A tyrosine sat on a target helix among lysine and arginine side chains, its ring offering a broad packing surface in otherwise charged surroundings. The target was an RNA polymerase sigma-70 region 4 domain-containing protein from Bacillota, possibly just one domain of it.

Target sequence: MKTFSMIREDLKNIRYYYSRQKEMTNSARIVGESTILKTIEAYNAAICQASPKLYELYVCMYVENKTQEAAAEEFGYAREHITRLNKQLLRFLQNHLTA

The starting design was a helical minibinder of 93 residues: MSIAERYAELARRLAELLRRDRSRDGREAQRGARRVAEILAAGREPSREELERTLRFARRYKRNFDIDNPVFGTLFNLTFTIYALLEQQAARQ

This is the structural model for those sequences.
Amino acid sequence: MKTFSMIREDLKNIRYYYSRQKEMTNSARIVGESTILKTIEAYNAAICQASPKLYELYVCMYVENKTQEAAAEEFGYAREHITRLNKQLLRFLQNHLTA
Amino acid sequence: MSIAERYAELARRLAELLRRDRSRDGREAQRGARRVAEILAAGREPSREELERTLRFARRYKRNFDIDNPVFGTLFNLTFTIYALLEQQAARQ
């Protein structure tokens, strides 16, 4: 079972990947992408089981790379509520990311 | 370019990005980059242990940076390249 620290690391890597997709495609021609793509595939499979709210948060923050402030504005929530919702997302992922 | 040449390129870039970083972690990164360069200049392949040591360092050090910092991207790509080298070595066993 992954810890919150490991999940935060994975989420940070996922944010980086999506924010640099052109560069990642070029790098993959040399070294392949199998490790990060396996991680993304696992996270996408887990998130497909999540509530709509957690799904939208994941996309907003980790695929579209928006700040917590931008997510709060988009969803009509206080910044504190986004922080709490993100912790719920981490707990959800911990319970659904395998094994 | 080979996966090993990519590894050396990333190690050199890391050392260049950190050339003025006199912290313990910056000096450790510079020493690590020199070790990688020396191994590859000698014409030998890095051992599994050397790759795993560099991987542990890179994952730990990467935590210190935001994704917008070029050091993060260099360390991310370094870990990515190390995984590819480890897979290549395992496929030969």

All structures and binding effects described here were inferred by computation, not observed in experiments. Each variant carried one binder mutation and was compared with its parent, the best design up to that point.

## Variant 1: F72→R

F72, on binder helix 4, packed against target K12 and Y16. With arginine there, the design was predicted to bind far worse. No reliable complex emerged, suggesting that a flexible, charged side chain could not replace a ring beside the target's lysine.

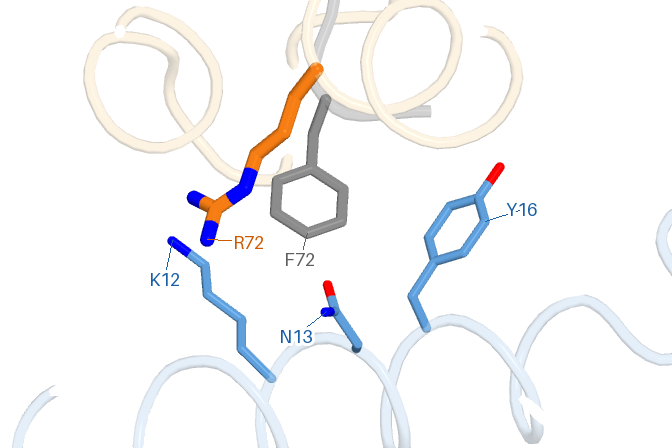
F72→R overlaid on the parent's pose near target K12 and Y16, with the old side chain gray, the new one orange and target residues blue. Throughout, dashed lines are the polar contacts of just the one model drawn; the text counts only contacts that most of the models share.

## Variant 2: F80→K

Lysine replaced F80, a helix 4 residue resting on target M24, V31 and I36. The modelled interface deteriorated severely, leaving the binder's placement uncertain. Burying a charge among these nonpolar side chains was probably too costly.

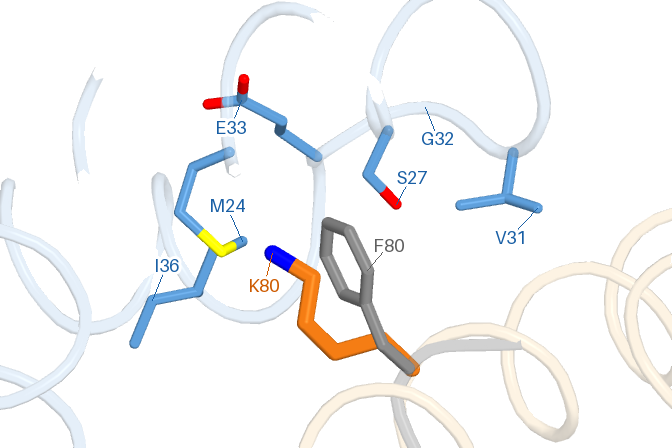
F80→K overlaid on the parent's pose near target M24, V31 and I36.

## Variant 3: F80→Y

The same phenylalanine, against target M24, V31 and I36, became tyrosine. This mutation was predicted to improve binding and was carried forward. The ring kept I36 but exchanged its other partners for T35, perhaps finding a better seat.

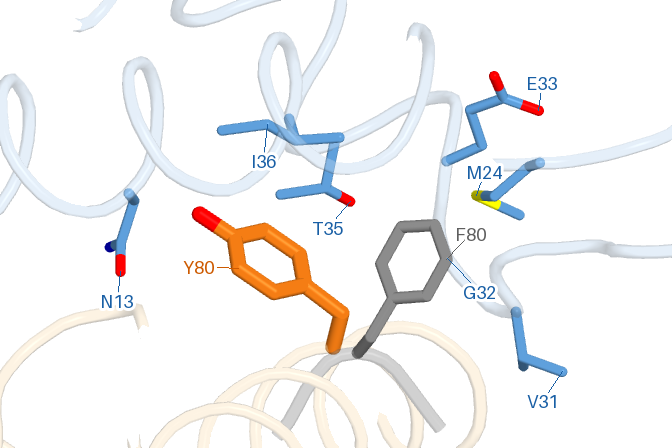
F80→Y with target M24, V31, T35 and I36.

## Variant 4: A84→T

A84, on helix 4, touched target V31. Threonine left predicted binding about the same, and the parent stayed. It formed a hydrogen bond to target T35, a gain possibly offset by binder I3 losing contact with V31.

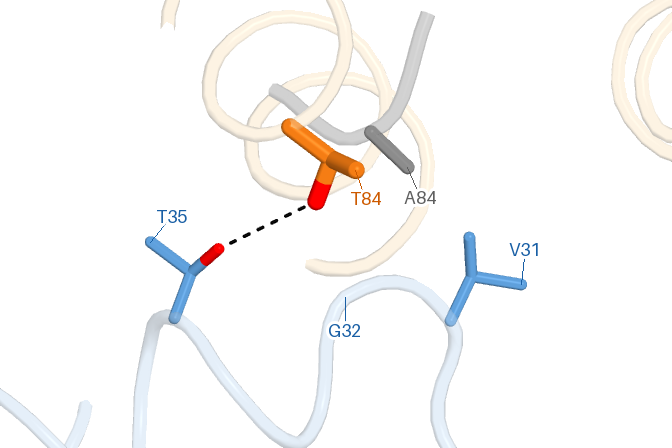
A84→T beside target V31, G32 and T35.

## Variant 5: F76→D

Aspartate took the place of F76, which lay against target N13 and Y16 from helix 4. The variant greatly underperformed in silico. It had no convincing docked arrangement, probably because a short carboxylate could not supply the ring's nonpolar surface.

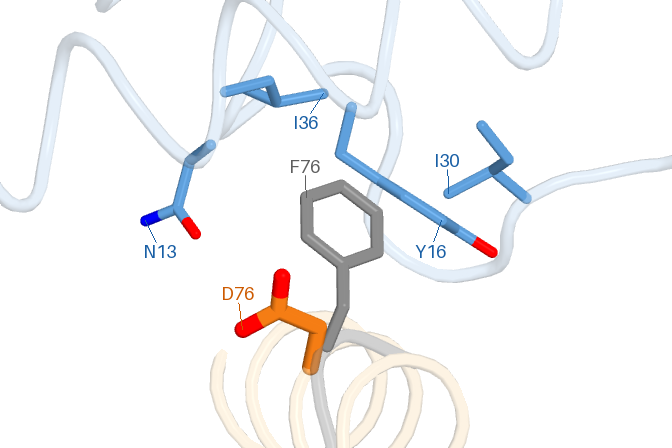
F76→D overlaid on the parent's pose near target N13 and Y16.

## Variant 6: N77→L

N77, on helix 4, only grazed target Y16, R20 and I30. Changing it to leucine was predicted to impair binding. Leucine leaned on target E23, whose acidic side chain may have been a poor neighbour for a hydrocarbon.

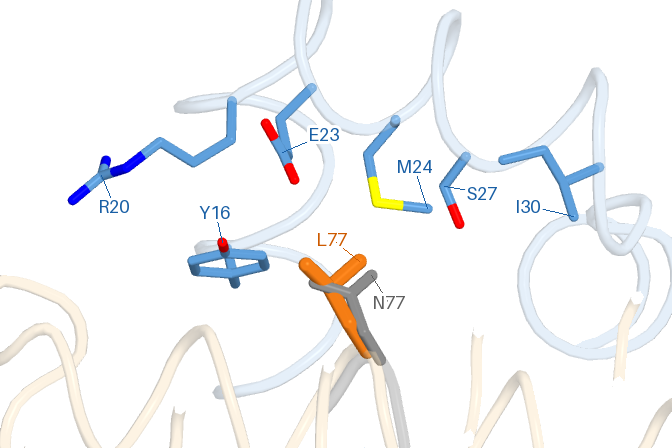
N77→L with target Y16, R20, E23 and I30.

## Variant 7: Y80→L

Binder Y80, packed against target T35 and I36, became leucine. The variant performed much like its parent in silico, so tyrosine remained. Leucine kept both contacts and added target G32, suggesting that uncharged packing near T35 mattered more than aromaticity.

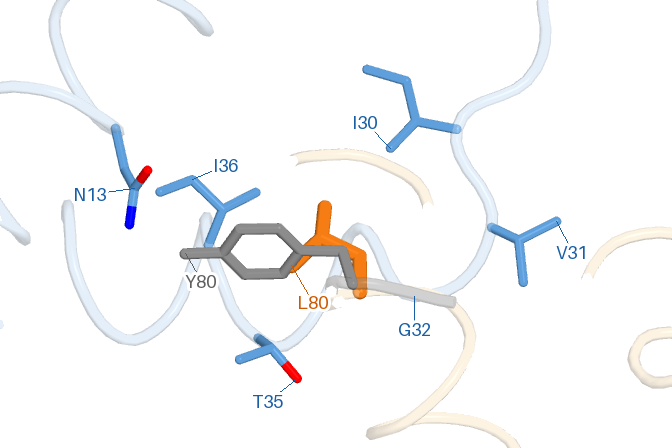
Y80→L beside target G32, T35 and I36.

## Variant 8: F57→E

F57, on helix 3, had no consistent contact with the target. The glutamate variant outperformed in silico and became the parent. E57 also lacked a steady partner, although binder Y80 gained a hydrogen bond to target N13. The effect may have been indirect; contacts at position 57 did not explain it.

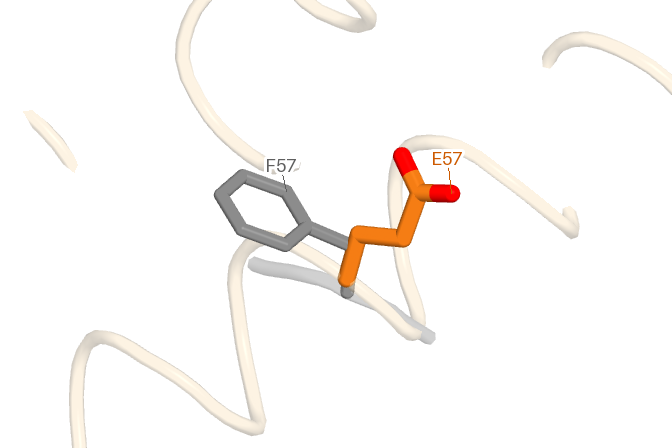
F57→E, with no target residue close enough to be drawn.

## Variant 9: R6→L

Leucine replaced R6, which rested on target I30 from helix 1. The modelled interface deteriorated. Leucine retained I30 and also reached target S27, so lost packing did not account for the result.

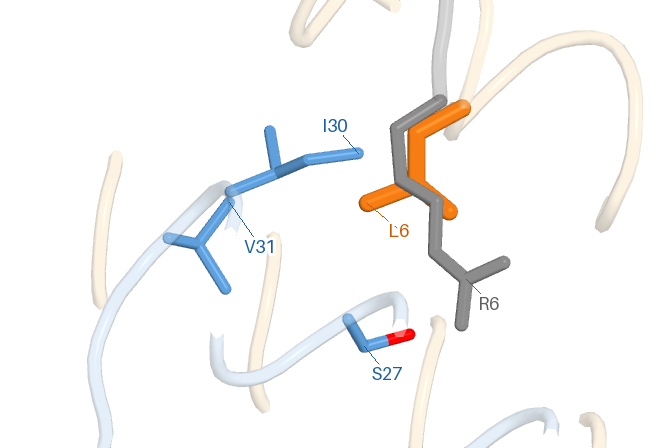
R6→L near target S27, I30 and V31.

## Variant 10: F76→L

In this parent, binder F76 spanned target N13, Y16, M24 and I36. The leucine variant was predicted to bind worse. It held only N13 and Y16, and binder Y80 lost its hydrogen bond to N13, although binder K62 gained a salt bridge to target E9. Like aspartate, leucine apparently lacked the ring's reach.

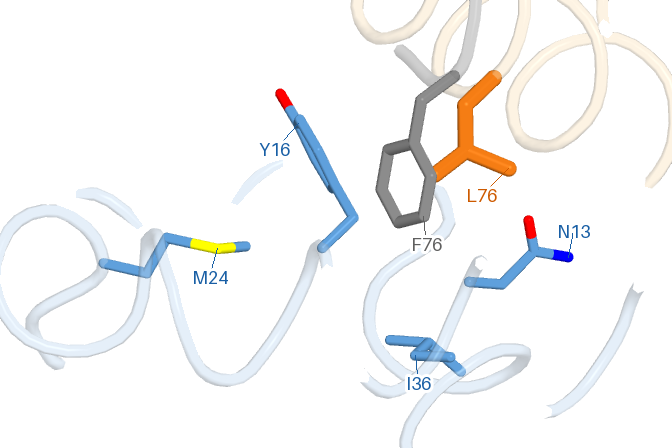
F76→L among target N13, Y16, M24 and I36.

## Variant 11: I67→F

I67, in the loop before helix 4, nestled against target K12, R15 and Y16 and made a backbone hydrogen bond to R20. Phenylalanine was predicted to impair binding severely. The packing partners remained but the hydrogen bond disappeared, perhaps because the larger ring displaced the loop.

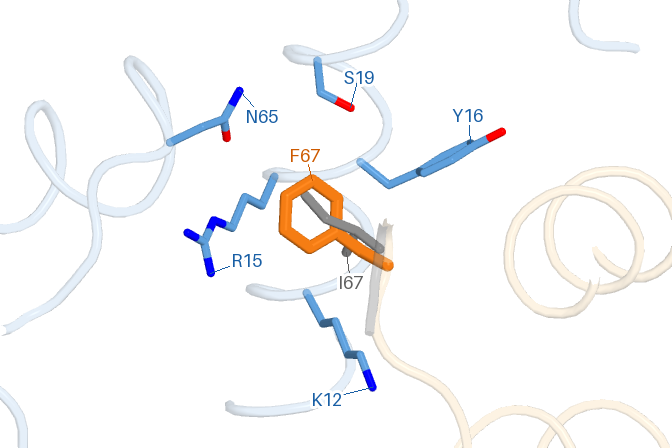
I67→F with target K12, R15 and Y16.

## Variant 12: R6→V

Binder R6, still against target I30, became valine. Predicted binding hardly changed, and arginine was retained. Valine touched target V31 instead, while binder F76 lost target I36. Arginine thus seemed dispensable, though the contacts left unclear why valine was tolerated and leucine was not.

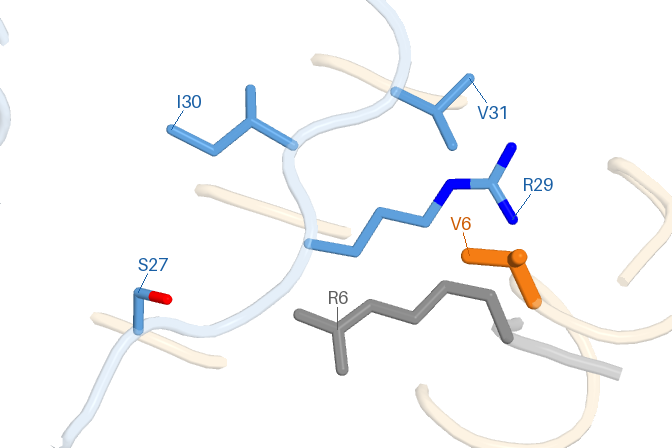
R6→V near target I30 and V31.

## Variant 13: K62→I

K62, on helix 3, donated a hydrogen bond to target N13. With isoleucine, the modelled interface deteriorated sharply. The new side chain merely brushed target K12, probably lacking both the length and the polar tip this position needed.

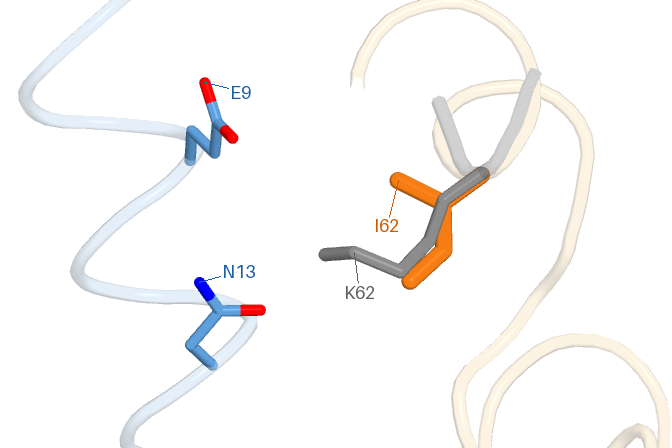
K62→I with target E9 and N13.

## Variant 14: I3→T

Threonine replaced I3 of helix 1, which in this parent contacted target I30. The variant was predicted to bind about equally well and was not kept. T3 had no lasting target contact, and binder F76 lost target I36, suggesting that neither lost contact was essential.

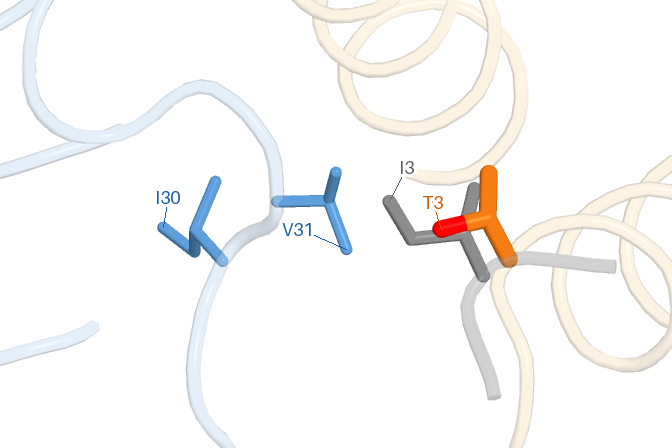
I3→T near target I30 and V31.

## Variant 15: E87→Y

E87, late in helix 4, formed a hydrogen bond with target S34 and a salt bridge with K38. The tyrosine variant underperformed by a wide margin in silico. Its ring scarcely reached K38, and losing both polar interactions was the likely cause.

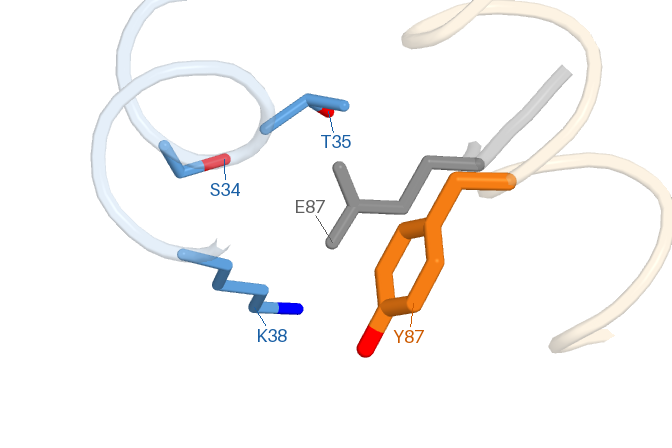
E87→Y beside target S34, T35 and K38.

## Variant 16: R63→Y

R63, on helix 3, made only glancing contact with target K12. With tyrosine, the design was predicted to bind far worse. Y63 hydrogen-bonded to target E9 and N13 and packed against E9 and K12, but binder Y80 lost its bond to N13. The new contacts may have disturbed a more favorable arrangement.

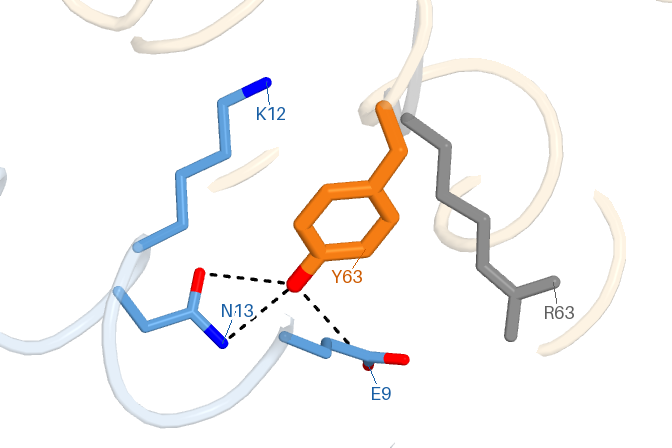
R63→Y with target E9, K12 and N13.

## Variant 17: N77→H

Histidine replaced binder N77, now lightly touching target Y16, M24 and S27. The modelled interface improved, and this variant became the parent. H77 hydrogen-bonded to Y16 and packed against it and target E23, while binder D66 gained a salt bridge to target R15. A polar ring plausibly suited these neighbours better than leucine or the smaller asparagine.

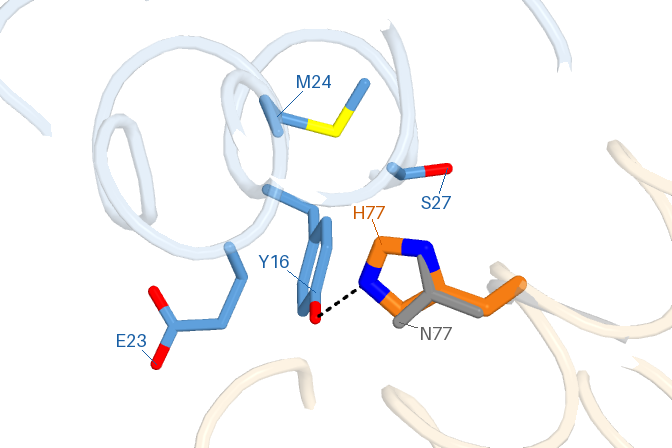
N77→H among target Y16, E23, M24 and S27.

## Variant 18: D68→K

D68, in the binder loop, formed a salt bridge with target R20. Reversing its charge with lysine was predicted to impair binding greatly. K68 found no stable partner, probably being repelled by R20. Binder M1, I3 and R6 also lost their contacts around target I30 and V31, although Y80 gained one with target G32.

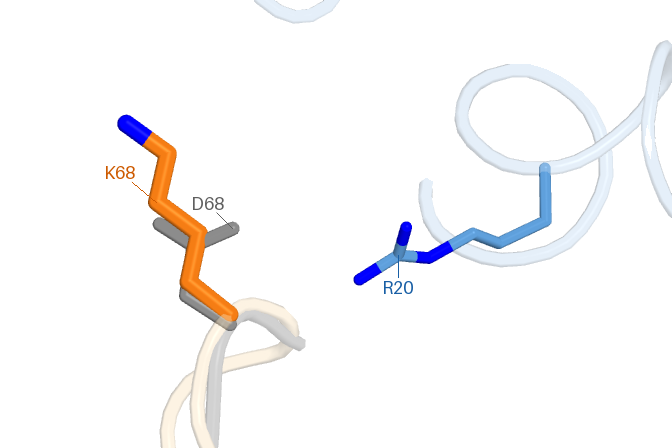
D68→K beside target R20.

## Variant 19: R63→Y

Tyrosine was tried again in the parent carrying H77, where binder R63 made a backbone hydrogen bond to target K12. The variant underperformed in silico. Y63 kept that bond and packed against target R8 and E9. Binder F76 gained target I30, but M1, I3 and R6 lost their target contacts. In both parents, tyrosine seemed to add local contacts at a cost elsewhere.

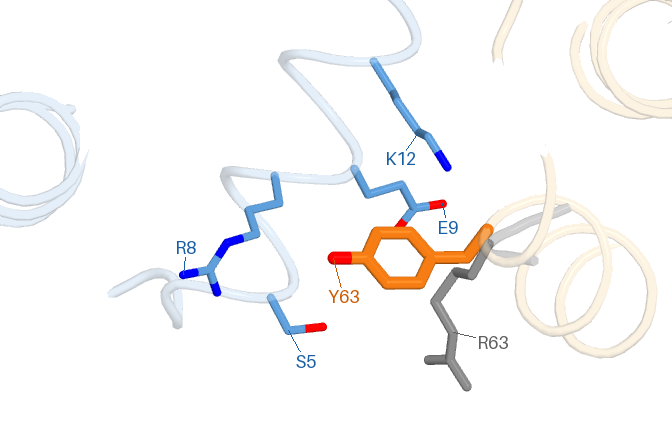
R63→Y with target R8, E9 and K12.

## What the target wanted

The best design was variant 17, which combined F80→Y, F57→E and N77→H and was predicted to bind far better than the start, in a confidently modelled complex.

Final sequence: MSIAERYAELARRLAELLRRDRSRDGREAQRGARRVAEILAAGREPSREELERTLREARRYKRNFDIDNPVFGTLFHLTYTIYALLEQQAARQ

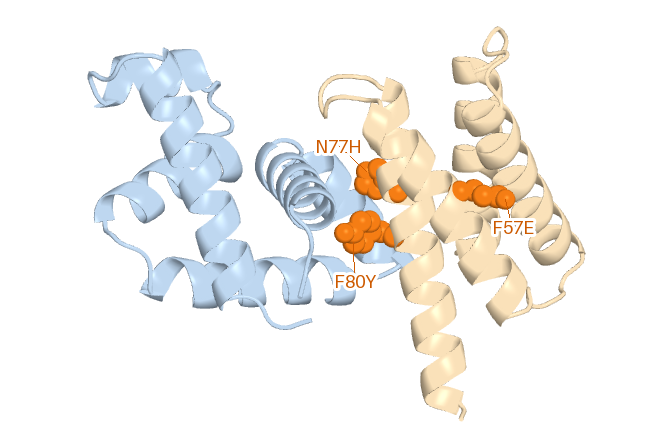
The final complex, with the target pale blue, the binder pale orange and side chains differing from the start as orange spheres.

The predictions favored an uncharged core on binder helix 4: phenylalanines at 72 and 76 against target Y16, and tyrosine or leucine at 80 against target T35 and I36. They also preferred histidine at 77, bonded to Y16, and isoleucine over a bulkier ring at loop position 67.

Around that core, they favored complementary polar groups: binder K62 with target N13, D68 with target R20, and E87 with target S34 and K38. Glutamate at 57 helped in silico without a steady target contact, while positions 3 and 84 tolerated threonine. The changes to avoid, by these predictions, were charges at 72, 76 or 80, leucine at 6, 76 or 77, tyrosine at 63, and replacements that broke the surrounding polar pairs.